Minibinder variants against a putative metal-dependent hydrolase

The target, a putative metal-dependent hydrolase from bacteria: MEELKYPIGKFQYNGAATAAERRERIELIREMPFELGNAIAGLTDAQLDTPYREGGWTVRQVVHHLTDASLIFYSRTKHALTEECPRFMGYNDDEWLKLADTKSPVDSALMLLEGLHVRWVAILEAMSPADFERKYIHFARGEEAIDYLLAYSAWHGRHHTAHILALRKRMGW

The starting binder, 72 residues long: GRAKRLAEYSRNRIKYAKKAATPTNILLVKFLAGRLRDYVDRLKANGFRNLTDDDRAAIEVLKQLEEVLAAQ

A model of the two together, with the target as the first chain:
């Protein structure tokens, strides 16, 4: 079902952010681990191992995916700030979710996210408007600015947190 | 605001940790206690001047989060 897959709609990029939009997106990055913690608080292992939709990832897998994605987006932010138009390779998130770290308790993922997002926001808040215009090459989408990466990162965290919150609502958890 | 959201989420995490003190529930309490300590430290640095109702709620729920952690 399209609504289960995109509970907050598909990502839309409508050009360079205003200063207000940029501040809002940085706040979404800052708050993502906190919002994720709220979404999973009190869930049992059985609930964590429930798919967020038919054919979808389990809640546990979503938490670990968010951790992997944040590591990648944080890394890309640093590369784009320190290199001239770096090229970023993709990754196979379904294959990554088969690895042993994603079958473990979510605690290590939550600990990593807490520290990582503090460091990431410190970078984002220090960036000038010109820094957000710096470019990189995405393996599938081509040339993008860090402004795009910020917008996508902010949506991505909300997107997957919404998968969990919507599941809880449907299940009465 | 931010203080209101922190207080609301704190009450939920306290509820779940009291129902079942799993390692994950306690970890989530620890993380939120840290954020609230930071928030309350900033209120203290301002001499606790002009506290809103949300600020007072944040101070109260921080005490409750710390009590949950102390019981562990």
């Amino acid at each position: 079902m399209e609504e289960l897959k995109y509970p907050i709609g598909k990502f839309q990029y409508n050009g360079a952010a205003t200063a207000a939009e940029r501040r809002e997106r940085i706040e979404l990055i800052r708050e993502m681990p906190f919002e994720l913690g709220n979404a999973i608080a009190g869930l049992t292992d059985a609930q964590l191992d429930t798919p967020y939709r038919e054919g979808g990832w389990t809640v546990r897998q979503v938490v670990h995916h968010l951790t992997d994605a944040s590591l990648i987006f944080y890394s890309r932010t640093k590369h784009a700030l320190t290199e001239e138009c770096p090229r970023f390779m993709g990754y196979n998130d379904d294959e990554w979710l088969k690895l042993a770290d994603t079958k473990s308790p979510v605690d290590s993922a939550l600990m990593l996210l807490e520290g990582l997002h503090v460091r990431w926001v410190a970078i984002l808040e220090a960036m000038s408007p010109a820094d957000f215009e710096r470019k990189y090459i995405h393996f599938a989408r081509g040339e993008e600015a860090i402004d795009y990466l910020l917008a996508y990162s902010a949506w991505h965290g909300r997107h997957h947190t919404a998968h969990i919150l919507a599941l809880r609502k449907r299940m009465g958890w | 605001g931010r203080a209101k959201r922190l207080a609301e989420y704190s009450r939920n995490r306290i509820k779940y940790a009291k129902k079942a003190a799993t390692p994950t529930n306690i970890l989530l309490v620890k993380f939120l206690a840290g954020r609230l300590r930071d928030y309350v430290d900033r209120l203290k640095a301002n001499g606790f001047r002009n506290l809103t109702d949300d600020d007072r709620a944040a101070i109260e729920v921080l005490k409750q989060l710390e009590e949950v952690l102390a019981a562990q």

The site spans two helical stretches of the target, R30 to N38 and V106 to E114, plus loop residues A41 and G42. The binder faces it with helices 1 and 2. All structures and outcomes here are computed: each effect is judged from a predicted interface, with nothing measured in a lab. Mutations are always in the binder, and each variant is compared with its parent, the best design so far.

Problem: On helix 2, N25 hydrogen-bonds to the backbone of target G42, and L28 rests on target G37 and A41. What does N25Y/L28S do?

Solution: It ranks far lower, and the binder cannot be placed reliably. Serine may be too small and polar to cover this patch, or tyrosine too large beside the loop.

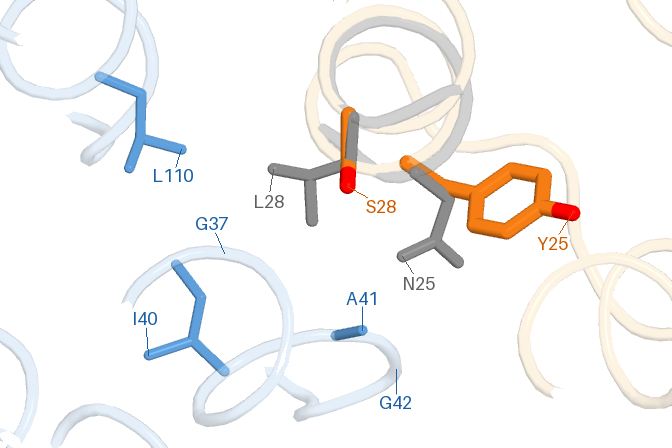
N25Y/L28S overlaid on the parent's pose near target G37, A41 and G42, with old side chains gray, new ones orange and target residues blue. The close-ups each come from a single predicted structure, whose polar contacts are dashed; some don't hold up in repeat predictions, and the text doesn't count them.

Problem: L6, on helix 1, has no steady contact with the target. Does L6I matter?

Solution: Yes, the variant ranks far lower, with an uncertain binding mode. The contacts do not explain why.

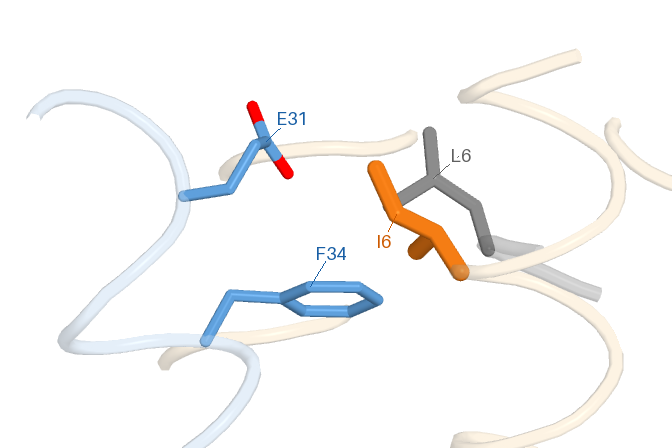
L6I overlaid on the parent's pose near target E31 and F34.

Problem: R13, on helix 1, hydrogen-bonds to the backbone of target F34 and lies against G37. How does R13F fare?

Solution: It ranks far lower, and no dependable complex emerges. Phenylalanine cannot make that hydrogen bond, and its ring may not fit among this parent's side chains.

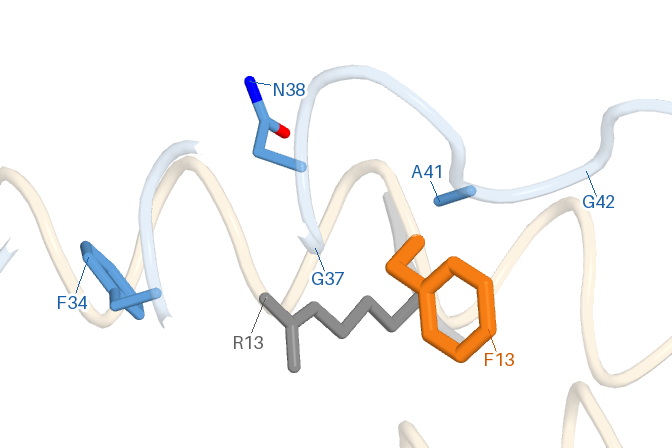
R13F overlaid on the parent's pose near target F34, G37 and N38.

Problem: R35, on helix 2, touches target F34 and forms a salt bridge with target E114. What follows from R35Y?

Solution: The rank is about the same, so the parent stays. Tyrosine lies against target R30 and F34, which may offset the lost salt bridge.

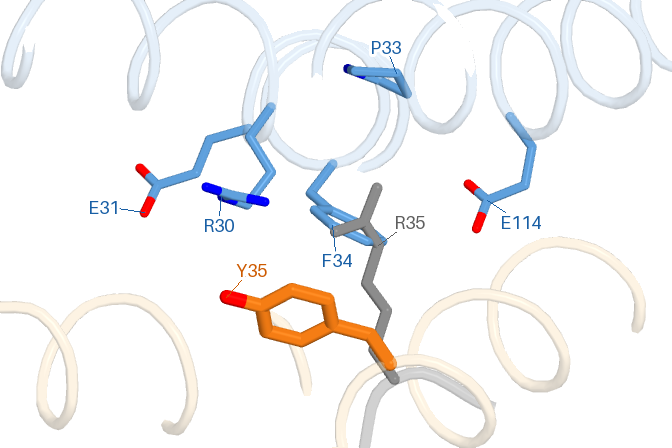
R35Y with target R30, F34 and E114.

Problem: Y16, on helix 1, covers target A41 and G42 and hydrogen-bonds to target R168. Binder L28 meets target G37 and A41. Where does Y16E/L28H rank?

Solution: Far lower, without a trustworthy placement. Burying polar histidine in place of leucine could be costly, though this pair does not separate the two mutations.

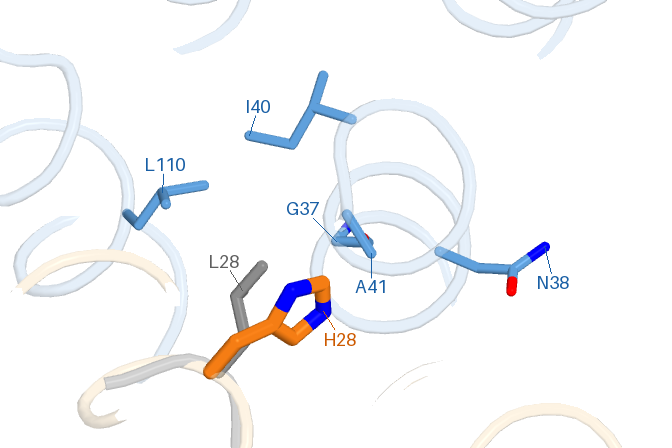
L28H overlaid on the parent's pose near target G37 and A41.

Problem: On helix 1, R2 grazes target E31, while Y9 lies across target F34, E35 and N38 and hydrogen-bonds to E35. What about R2L/Y9R?

Solution: The pair ranks far lower and leaves the binder's position in doubt. Losing the broad aromatic contact is a plausible cause, but R2L may contribute.

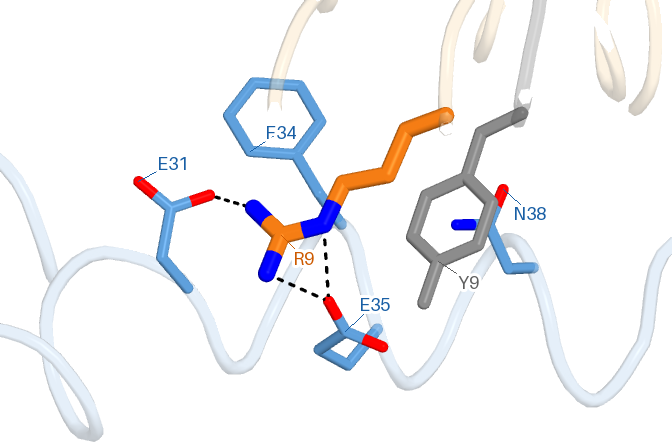
Y9R with target F34, E35 and N38.

Problem: Binder L6 lacks a steady partner, and L27 on helix 2 contacts target D107 and M111. What happens with L6W/L27W?

Solution: The variant ranks far lower, with no convincing docked arrangement. Either bulky tryptophan might crowd the interface.

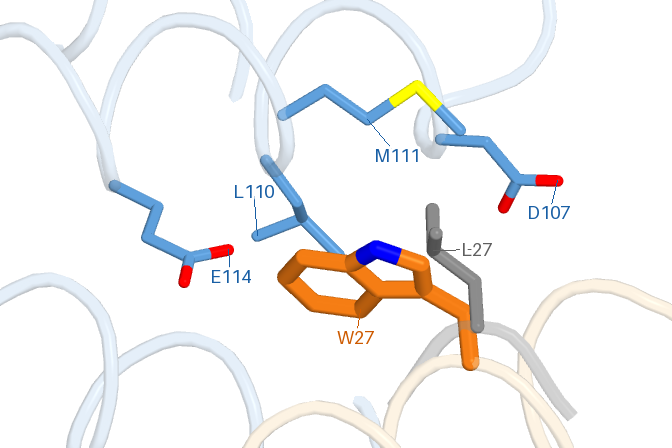
L27W with target D107, L110 and M111.

Problem: Binder L27 meets target D107 and M111, and F31, a turn along, meets target L110, M111 and E114. How does L27M/F31W compare?

Solution: It ranks far lower, and the predicted complex is unreliable. Tryptophan may be too large here, or methionine too flexible.

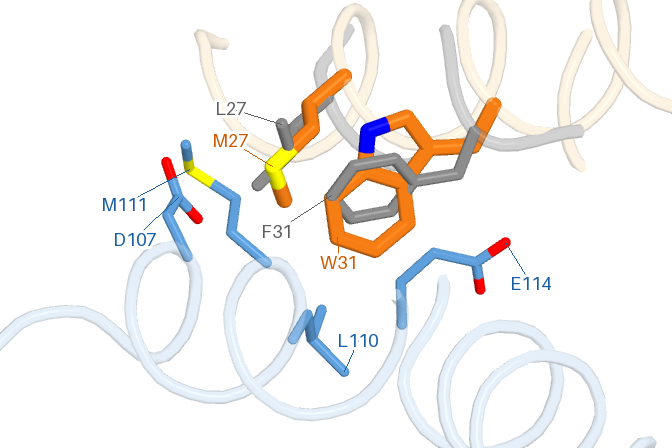
L27M/F31W with target D107, L110, M111 and E114.

Problem: L32, on helix 2, presses against target F34. What does L32A do?

Solution: It ranks higher and becomes the parent. Alanine only brushes target F34, but binder R13 now packs against that ring, and binder R35 hydrogen-bonds to the backbone of target R30. The smaller side chain probably lets its neighbours settle closer.

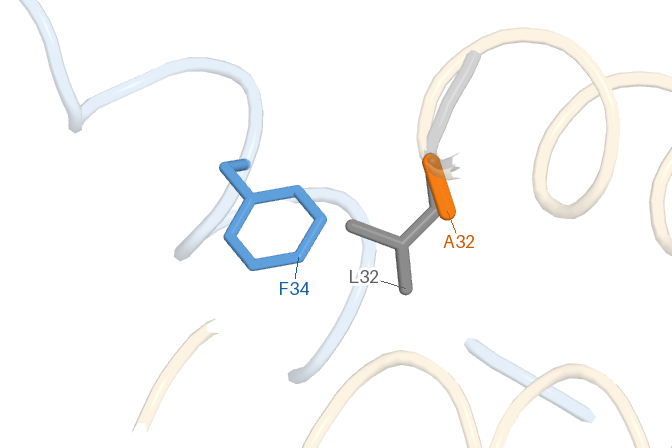
L32A with target F34.

Problem: Binder R13 now touches target F34 and G37 and hydrogen-bonds to the F34 backbone. How does R13F fare on this parent?

Solution: It ranks far higher and is carried forward. The ring spreads over target F34, G37, N38 and A41. Binder N12 gains a hydrogen bond to target N38, while binder R35 loses its bond to target R30. Glycine leaves a shallow hollow on a helix, well suited to a flat ring. The same mutation ranks far lower alongside binder L32, so A32 probably supplies the room it needs.

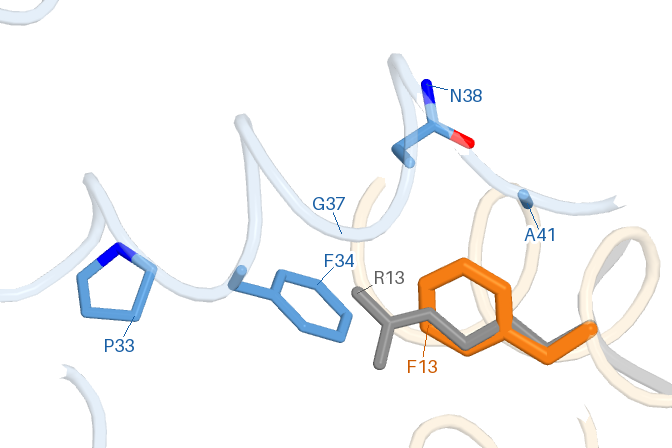
R13F with target F34, G37, N38 and A41.

Problem: Binder Y16 still covers target A41 and G42 and hydrogen-bonds to target R168. What does Y16E do alone?

Solution: The rank hardly moves, and the parent is kept. Glutamate retains the loop contacts without the bond to R168, and binder N25 gains a hydrogen bond to the backbone of target G42, perhaps an even trade.

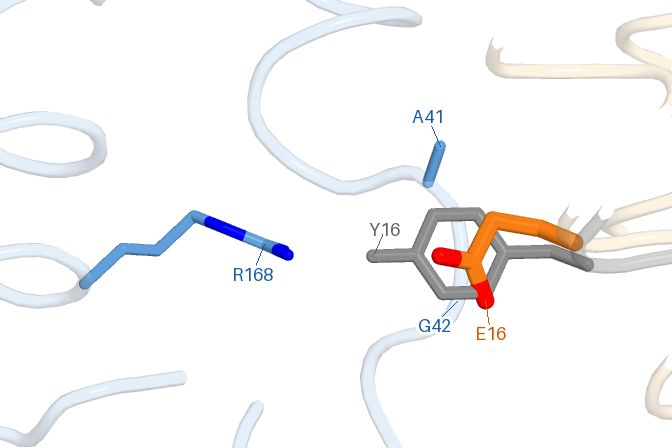
Y16E with target A41, G42 and R168.

Problem: Binder Y16 meets target A41, G42 and R168, and binder F31 meets target L110, M111 and E114. What about Y16E/F31L?

Solution: This pair ranks higher, and both mutations join the parent. E16 stays on the loop, and L31 keeps target L110 and E114 but leaves M111. Binder N25 and R35 gain hydrogen bonds to the backbones of target G42 and R30, respectively. Since Y16E alone is neutral, F31L makes the difference, at least alongside E16, possibly because leucine seats helix 2 more snugly.

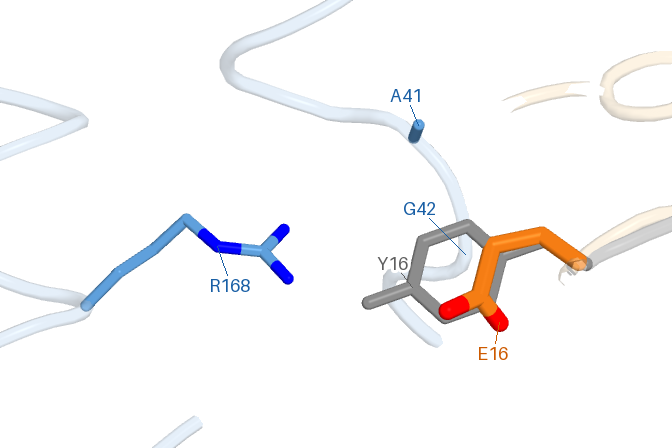
The Y16E mutation with target A41, G42 and R168.

Problem: Binder E16 rests on target A41 and G42. How does E16L compare?

Solution: It ranks lower. Leucine touches the same residues, but hydrogen bonds from binder N12, T24 and N25 to target N38, D107 and G42 disappear. This position seems to prefer a polar tip, which tyrosine and glutamate both have.

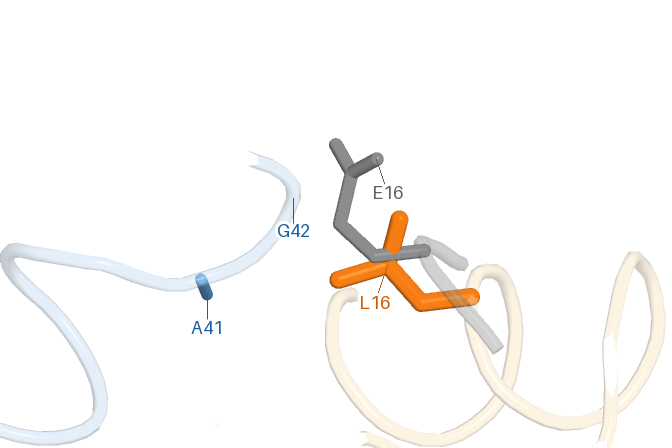
E16L with target A41 and G42.

Problem: In this parent, binder L6 leans on target F34. Does L6M matter?

Solution: The variant ranks about level and is not kept. Methionine also reaches F34, apparently supplying a similar hydrophobic contact.

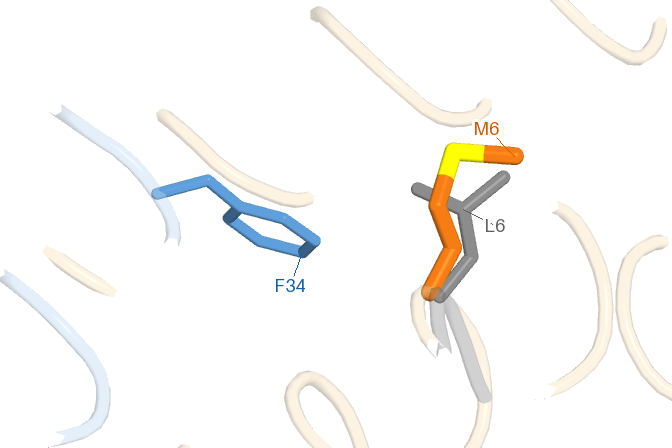
L6M with target F34.

Problem: Binder R35 now forms salt bridges with target E31 and E114, hydrogen-bonds to the backbone of target R30 and touches F34. What follows from R35F?

Solution: A far lower rank. The ring contacts target E31 and F34 but makes none of those polar links. Binder L31 gains target F34, while binder N12 and N25 lose their hydrogen bonds and E16 leaves target A41. Arginine is more connected here than in the starting design, which may explain why R35Y is tolerated there; tyrosine's hydroxyl could also matter.

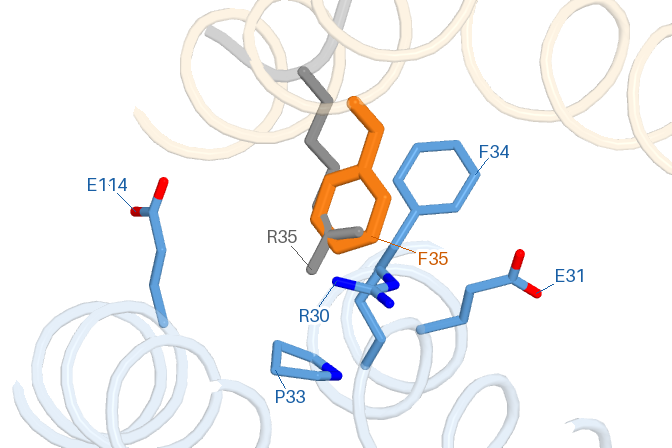
R35F with target R30, E31, F34 and E114.

Problem: Binder L31 sits against target L110 and E114. Where does L31M rank?

Solution: Lower than the parent. Methionine keeps target E114 but trades L110 for P33. Binder A32 gains target F34, binder E16 loses target A41, and binder N25 loses its bond to target G42. The longer, flexible chain may shift the binder away from the loop.

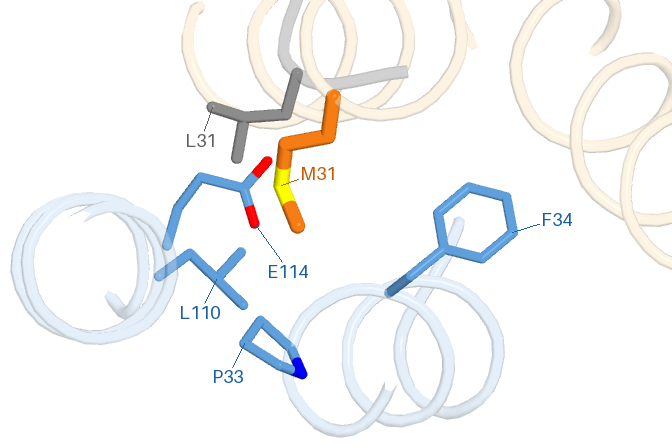
L31M with target P33, L110 and E114.

Problem: Binder L27 contacts target D107, L110 and M111, and binder L28 covers target G37 and A41. What does L27I/L28I do?

Solution: It ranks far lower. I27 loses target D107, which binder P23 now touches, and I28 adds target L110. On helix 1, Y9, N12 and E16 lose contacts with target E35, N38 and A41, respectively. Isoleucine branches close to the backbone and may tilt the binder, though either mutation could be responsible.

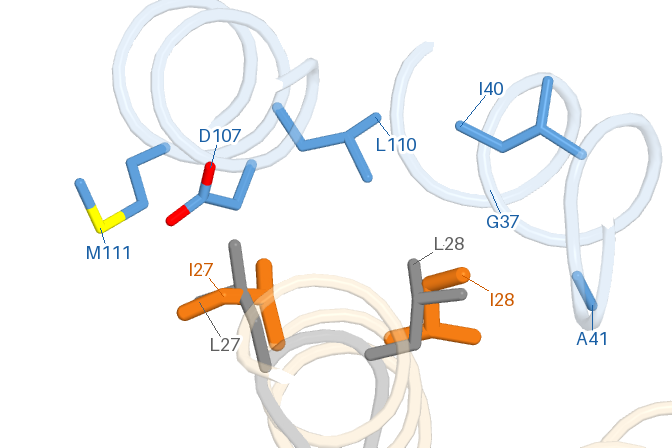
L27I/L28I with target G37, A41, D107, L110 and M111.

Problem: Binder A32 makes only glancing contact with target F34. How does A32V fare?

Solution: Its rank is essentially unchanged, so alanine stays. Valine and binder L31 pack against target F34 as binder L6 leaves it. Binder R2 moves its salt bridge from target E31 to E27 and touches target R30. These exchanges appear to cancel.

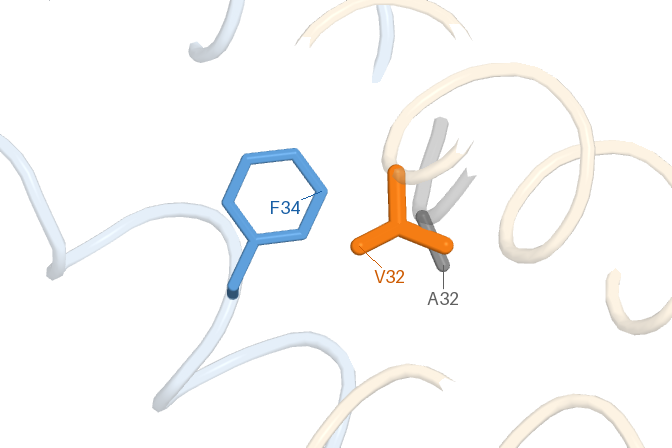
A32V with target F34.

The best design carries R13F/Y16E/F31L/L32A, ranks far higher than the start and has a confidently predicted interface: GRAKRLAEYSRNFIKEAKKAATPTNILLVKLAAGRLRDYVDRLKANGFRNLTDDDRAAIEVLKQLEEVLAAQ

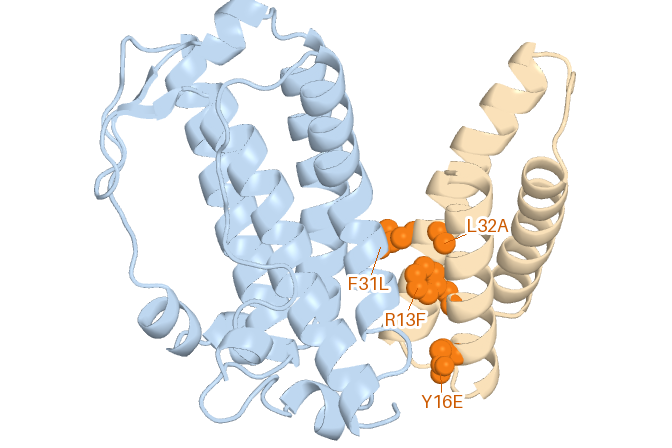
The final complex, with the target pale blue, the binder pale orange and side chains that differ from the start as orange spheres.

The predictions favor a binder that covers target F34, G37 and A41 with closely fitted nonpolar surfaces. Binder Y9, F13 and L28 form this centre, and phenylalanine at 13 is favored when position 32 is small, either alanine or valine. Leucines at binder 27 and 31 cover the neighbouring helix around target L110.

Around that centre, the predictions favor polar side chains: binder R35 between target E31 and E114, glutamate or tyrosine at binder 16, and hydrogen bonds from binder N12, T24 and N25. They disfavor leucine at binder 16 or 32, methionine at 31 and phenylalanine at 35, as well as isoleucine at 6 in the starting design. Every variant that replaces binder Y9, L27 or L28 ranks far lower, so these are best retained, although each is changed only as part of a pair.